# Designing an antibody Fv against a DUF1871 protein

The target is a DUF1871 domain-containing protein from Bacillales.

Target sequence: MNTAEMNTQLVLLLKKWDPFKVGPNHYDTEIADVIQATHSTEDSKHLAGAIQHIYEFSFEEFIPFIHCEVIAEKLLHIKNQASCSL

Starting Fv, numbered sequentially along each chain: VH: QVQLVQSGAEVKETGESLNISCKVSGNVSDRFSPSWVRQMPGNGLEWMGRIQPKFSLINYRPSFQGHVTISADKSTSTAYLQWRSLKASDTAMYYCARFRIGIPPRYINETVDNIWGQGTMVTVSS VL: EIVMTQSPLTLPVTPGAPASISCRSSQSLLNYFGITLLDWYLQKPGQSPQLLIYLASYRASGVPDRFSGSGSGTDFTLKISRVEAEDVGVYYCMQSLDEYDFGQGTRLEIK

Every structure and effect described here is computed, and none rests on a binding measurement.

## VH Ile101Lys and VL Tyr32Glu

The VH Ile101Lys, VL Tyr32Glu mutant is predicted to bind the target far worse than the starting design, our initial reference. VH Ile101, in CDR-H3, packs against the target's Glu60, Glu61 and Phe62 loop, while VL Tyr32, in CDR-L1, lies on target Lys45, His46 and Phe65. Both new charges look complementary, yet no reliable complex emerges. Lost nonpolar packing may outweigh any attraction.

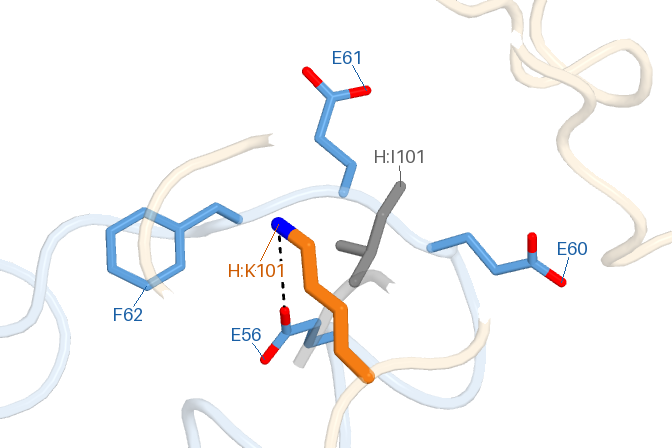
VH Ile101Lys beside target Glu60, Glu61 and Phe62, with the old side chain gray, the new one orange and target residues blue. Throughout, dashed lines are the polar contacts of just the one model drawn; a bond that most other predictions lack is treated as absent in the text.

## VH Phe55Tyr and VL Phe33Tyr

By prediction, the VH Phe55Tyr, VL Phe33Tyr mutant may well bind as tightly as the reference. VH Tyr55, in CDR-H2, keeps the old ring's contacts with target Val22, His26 and Phe59. VL Tyr33 still covers target Gly49, adds His53 and hydrogen-bonds to the Ala50 backbone, but VH Arg31 loses its bond to the target's Phe57 backbone. The added hydroxyls seem tolerated, though neither replacement is kept.

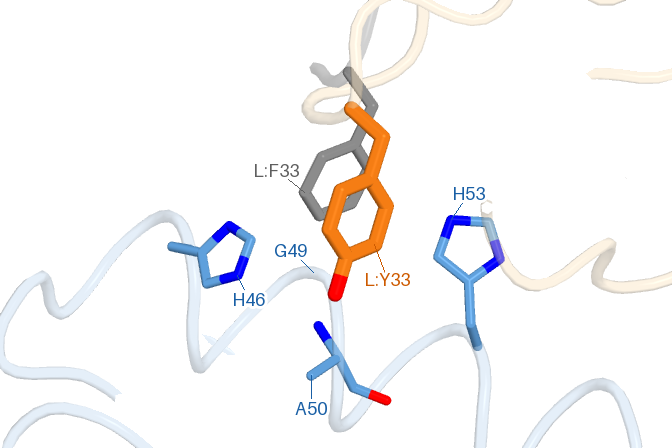
VL Phe33Tyr with target Gly49, Ala50 and His53.

## VH Arg31Tyr, VH Ile103Leu and VL Tyr32Lys

In simulations of the complex, this triple mutant binds far less favorably than the reference. VH Arg31, in CDR-H1, normally forms a salt bridge with target Glu60, which tyrosine cannot do. VL Lys32 swaps a ring for a positive charge near target Lys45, while VH Ile103 only grazes target His53 to begin with. The first two are likelier culprits, but the model finds no dependable placement to inspect.

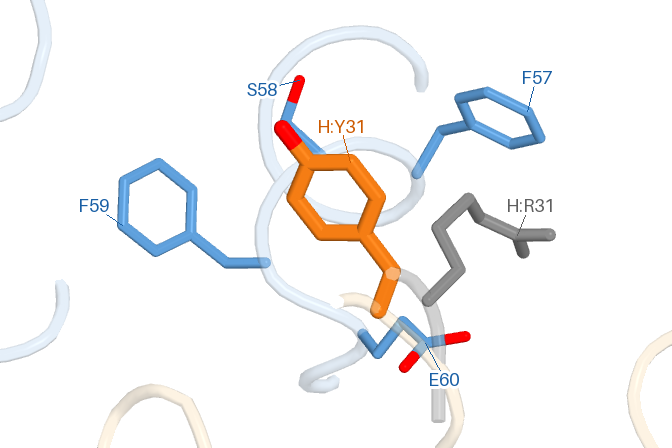
VH Arg31Tyr, overlaid on the reference pose, near target Phe57 and Glu60.

## VH Arg31Trp, Ile101Asn and Gly102Asn

This mutant is expected to bind far worse, and its docking is uncertain. VH Trp31 cannot pair with target Glu60, and VH Asn101 puts a polar amide where a hydrocarbon met target Phe62. VH Asn102 adds a side chain where glycine skims target Glu56. Any of these could be responsible.

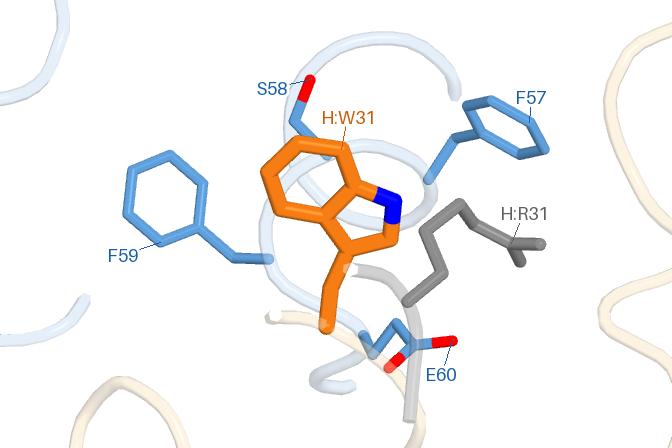
VH Arg31Trp, overlaid on the reference pose, near target Phe57 and Glu60.

## VH Ile101Val and Tyr107Gln

The VH Ile101Val, Tyr107Gln mutant is predicted to bind more tightly than the reference. Valine preserves the packing on target Glu60, Glu61 and Phe62 with one carbon fewer, suggesting that a compact, branched hydrocarbon is enough. VH position 107 makes no lasting target contact with either residue, so the contacts do not explain the gain. Both replacements enter the reference.

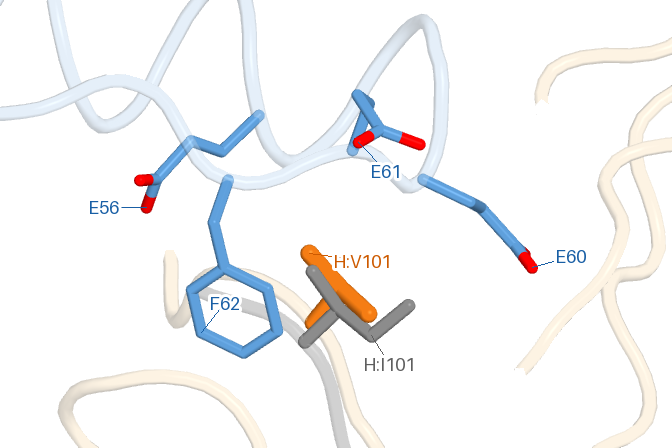
VH Ile101Val against target Glu60, Glu61 and Phe62.

## VL Asn31Asp and Tyr32Glu

In simulations, the VL Asn31Asp, Tyr32Glu mutant binds far less favorably than the reference. VL Asn31 has no stable target partner, but VL Tyr32 now hydrogen-bonds to target Asp43 besides packing on Lys45, His46 and Phe65. Glutamate removes the ring and could repel Asp43, which may be why no convincing complex forms.

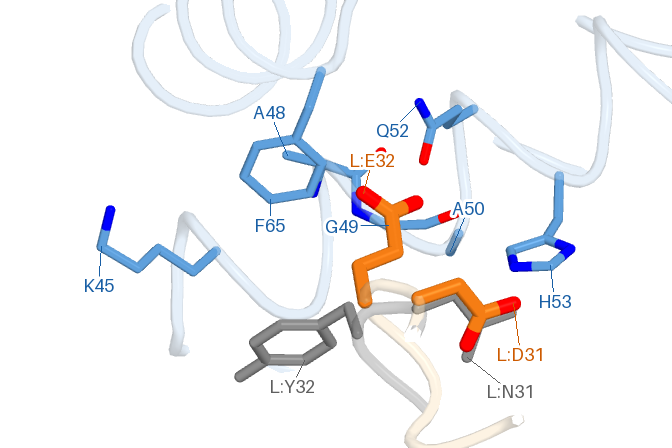
VL Asn31Asp and Tyr32Glu, overlaid on the reference pose, near target Lys45, His53 and Phe65.

## VH Phe55Ile and VL Phe33Gln

The VH Phe55Ile, VL Phe33Gln mutant is predicted to bind far worse, with no trustworthy binding geometry. It removes the VH ring on target Val22, His26 and Phe59, and the VL ring now covering target His46, Gly49 and Ala50. Since tyrosines are tolerated here, at least one site probably needs a broad, flat side chain.

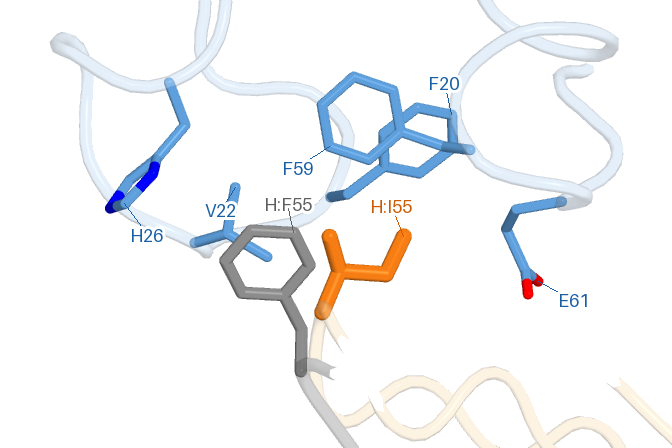
VH Phe55Ile, overlaid on the reference pose, among target Val22, His26 and Phe59.

## VH Ser33Asp, VH Leu57Ser and VL Glu99Tyr

This mutant is expected to bind far less tightly than the reference, and it docks differently. VH Ser33 hydrogen-bonds to target Glu60 through both backbone and side chain, whereas aspartate, plausibly repelled, holds no contact. VH position 57 leaves target Val22 and Glu61 for Pro64. In CDR-L3, VL Tyr99 removes a negative charge near target Glu61, but trades packing on Phe62 for a glancing contact with Phe65.

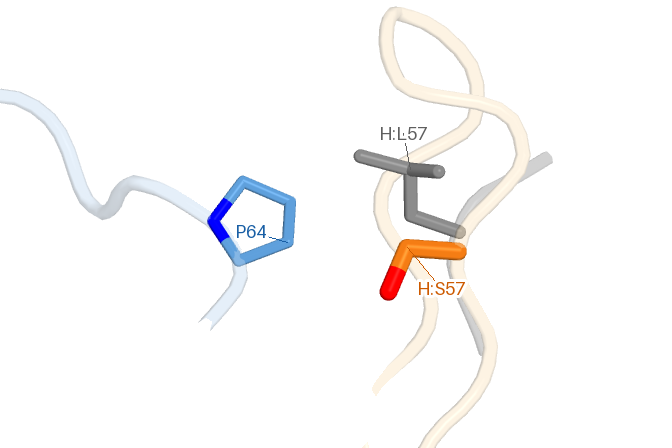
VH Leu57Ser near target Pro64, with the reference overlaid on the mutant's pose.

## VH Gly102Gln, VL Asp98Gly and VL Tyr100Leu

In simulations, this mutant binds far less favorably and has no well-defined position on the target. VL Tyr100 packs on target Phe62, which VL Asp98 only brushes, so leucine gives up a ring-to-ring contact. VH Gly102, beside target Glu56, may lack room for glutamine, and exchanging glycines can also reshape both loops.

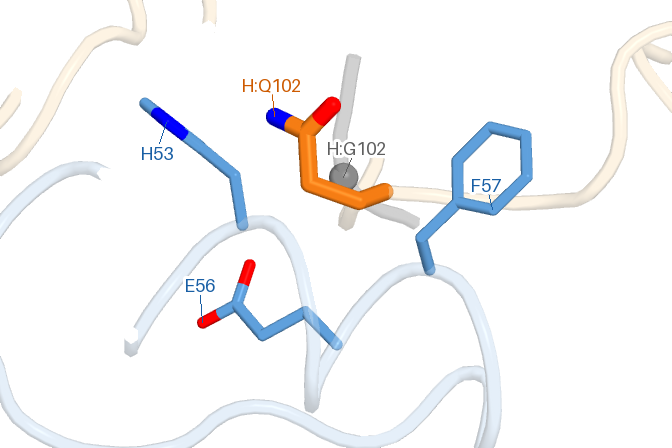
VH Gly102Gln near target His53, Glu56 and Phe57.

## VH Ile103Val, VL Asn31Asp and VL Tyr100Phe

This mutant is predicted to bind better than the reference. VL Asp31 gains a hydrogen bond to target His53. VH Val103 still packs on that histidine, though without the backbone hydrogen bond that isoleucine makes in the reference. VL Phe100 stays on target Phe62, so the hydroxyl appears dispensable. No single replacement can claim the gain, and all three are carried forward.

Notice that VL Asn31Asp also accompanies VL Tyr32Glu above. Its tolerance here points to the glutamate as the earlier problem.

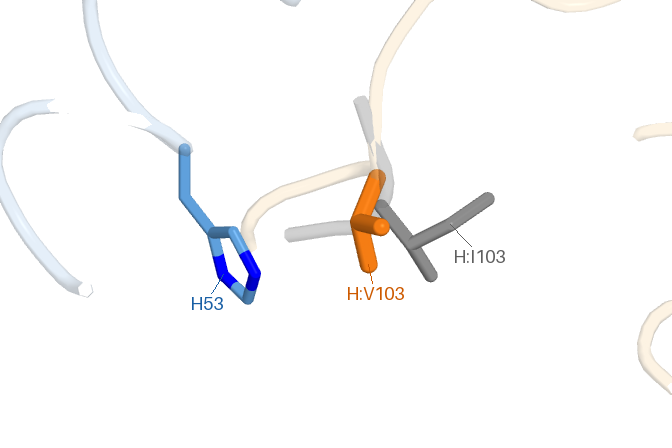
VH Ile103Val beside target His53.

## VH Arg31Gly, Asn59Thr and Pro104Arg

This mutant is expected to bind far less tightly than the reference. VH Gly31 gives up arginine's hold on target Phe57 and Glu60, and VH Thr59 loses asparagine's hydrogen bond to target Glu61. VH Arg104 merely grazes target Gln52, whereas proline rests on Phe57. The binder shifts, and VH Ser33's side chain bonds to target Glu61 instead of Glu60, suggesting that the lost contacts help keep the acidic loop in register.

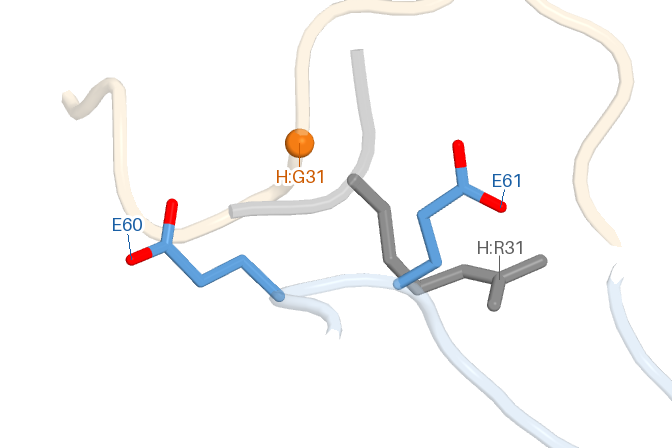
VH Arg31Gly near target Glu60 and Glu61, with the reference overlaid on the mutant's pose.

## VH Gln52Met and VL Glu99Val

In simulations, the VH Gln52Met, VL Glu99Val mutant binds far less favorably, without a credible docked structure. Methionine cannot reproduce VH Gln52's hydrogen bond to the target's Phe59 backbone. VL Val99 removes the like charge near target Glu61, but also shortens a side chain that lies on Phe62. Relieving an apparent repulsion is not enough in this pairing.

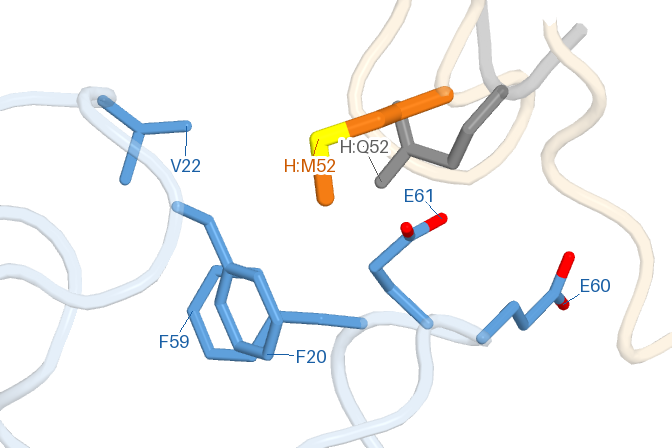
VH Gln52Met near target Phe59, Glu60 and Glu61.

## VL Tyr32Pro and Ser96Leu

The VL Tyr32Pro, Ser96Leu mutant is predicted to bind far worse. VL Pro32 contacts target Gly49 and Phe65 but loses Asp43, Lys45 and His46, probably the main cost. VL position 96 stays at the fringe of target Phe62. Elsewhere, VH Arg31 lets go of target Phe57, and a new salt bridge from VH Arg106 to target Asp33 does not compensate.

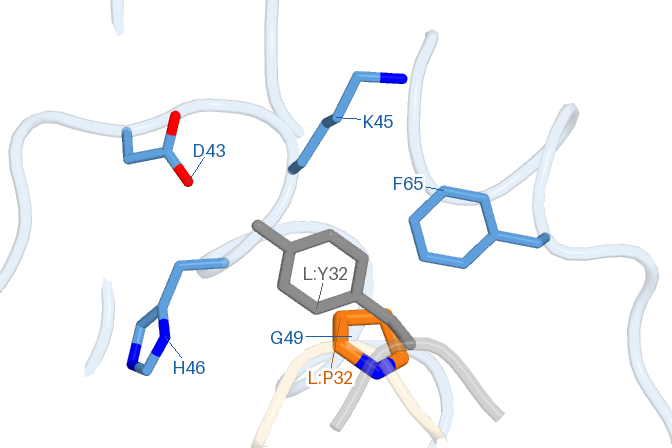
VL Tyr32Pro with target Asp43, Lys45, His46 and Phe65.

## VH Leu57Lys, VL Phe33His and VL Ser96Tyr

This mutant is expected to bind far less tightly than the reference. VH Lys57 gains a salt bridge to target Glu61 but abandons Val22. VL His33 keeps the ring's packing and adds hydrogen bonds to the target backbone at His46 and Ala50, while VL Tyr96 only skims target Phe62. VH Arg31 leaves target Phe57 and gains Glu30 and Phe59, and VH Ser33 loses its side-chain bond to target Glu60. The contacts give no clear cause, but polar groups may be poor substitutes for nonpolar packing here.

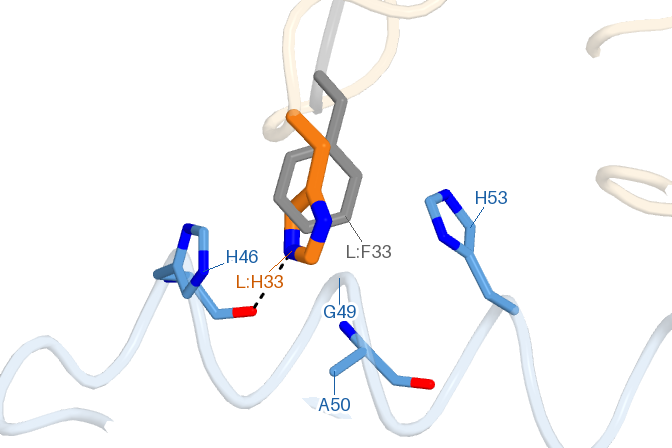
VL Phe33His against target His46, Gly49, Ala50 and His53.

## VH Arg31Leu, VH Leu57Arg and VL Asp98Val

In simulations, this mutant binds far less favorably than the reference. VH Arg57, like lysine, pairs with target Glu61 at the expense of Val22. VH Leu31 keeps none of arginine's contacts, and VH Ser33 loses side-chain bonding and packing with target Glu60. VL position 98 remains marginal to target Phe62. The new salt bridge apparently cannot repay the weakened grip on Glu60 and Val22.

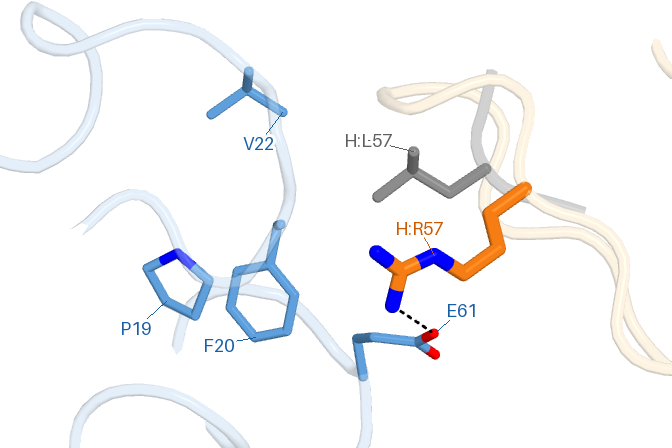
VH Leu57Arg near target Val22 and Glu61.

## VH Asn109Arg and VL Asp98Tyr

The VH Asn109Arg, VL Asp98Tyr mutant is predicted to bind far worse, and cannot be placed reliably. VH Asn109 has no persistent target contact, and VL Asp98 hardly reaches target Phe62. Direct contacts do not explain the loss, although larger side chains could disturb the CDR3 loops.

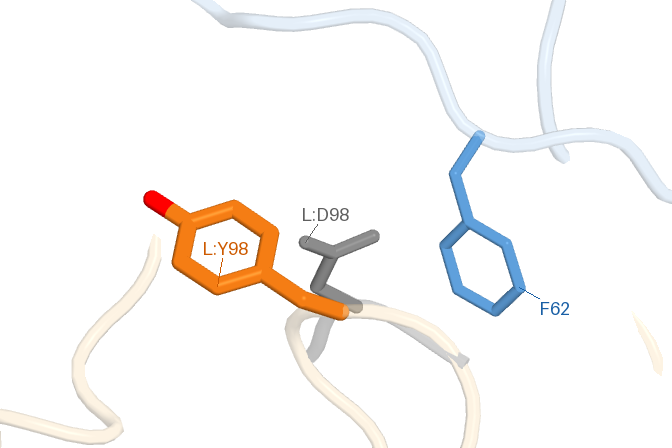
VL Asp98Tyr, overlaid on the reference pose, near target Phe62.

## VL Ser96Arg and Leu97His

The VL Ser96Arg, Leu97His mutant is expected to bind more tightly than the reference. Both positions only brush target Phe62, before and after, so the benefit is presumably indirect. VH Arg31 leaves target Phe57, gaining a salt bridge to Glu30 and hydrogen bonds to Ser58, while VH Ser33 loses its side-chain bond to target Glu60. A similar rearrangement accompanies the VH Leu57Lys mutant, so it cannot by itself explain the gain. Both replacements are kept.

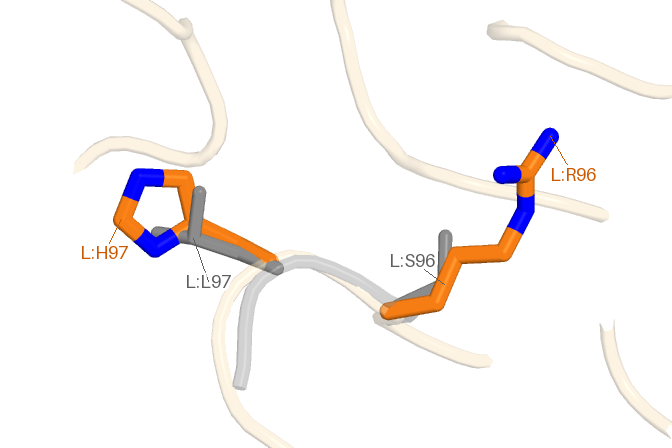
The VL Ser96Arg and Leu97His replacements, with no target residue close enough to be drawn.

## The resulting design and what the target wants

The best design carries VH Ile101Val, Ile103Val and Tyr107Gln, with VL Asn31Asp, Ser96Arg, Leu97His and Tyr100Phe. Its interface is modelled with confidence, and it is predicted to bind far better than the starting Fv.

Final sequence: VH: QVQLVQSGAEVKETGESLNISCKVSGNVSDRFSPSWVRQMPGNGLEWMGRIQPKFSLINYRPSFQGHVTISADKSTSTAYLQWRSLKASDTAMYYCARFRVGVPPRQINETVDNIWGQGTMVTVSS VL: EIVMTQSPLTLPVTPGAPASISCRSSQSLLDYFGITLLDWYLQKPGQSPQLLIYLASYRASGVPDRFSGSGSGTDFTLKISRVEAEDVGVYYCMQRHDEFDFGQGTRLEIK

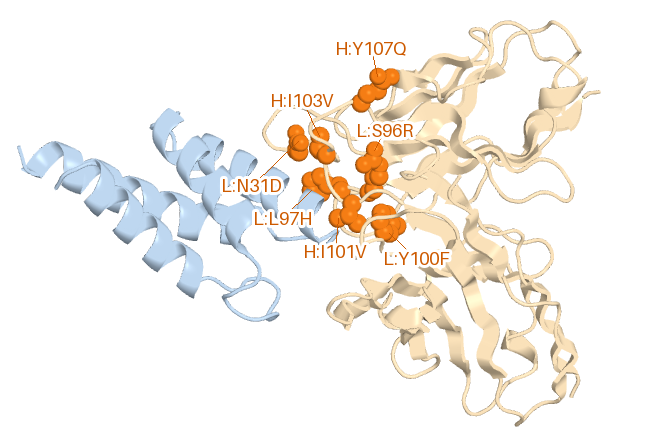
The final complex, with the target pale blue, the binder pale orange and side chains that differ from the start as orange spheres.

Because every mutant combines replacements, preferences at single positions remain inferences. The predictions favor basic and hydrogen-bonding partners for the target's acidic loop: VH Ser33 and Arg98 at Glu60, and VH Arg50 and Asn59 at Glu61. They also favor arginine at VH 31, which ends up at target Glu30 and Ser58.

Around these, the predictions favor close packing. Compact VH Val101 and aromatic VL Phe100 meet target Phe62, VH Leu57 covers target Val22, and VH Pro104 and Pro105 rest on target Phe57. Phenylalanine or tyrosine suits VH 55, on target Val22, His26 and Phe59, and VL 33, on the helix around target Gly49. Tyrosine at VL 32 spans target Asp43, Lys45, His46 and Phe65, while VH Val103 and VL Asp31 give target His53 a nonpolar neighbor and a hydrogen-bond partner.

The predictions argue against removing VH Arg31 or VL Tyr32, placing an acid at VH 33, or trading nonpolar packing at VH 57 or 101 for a polar or charged group. They also counsel caution at VH Gly102, VL Asp98 and VL Glu99: these look easy to improve, yet every mutant that alters one is predicted to bind far worse.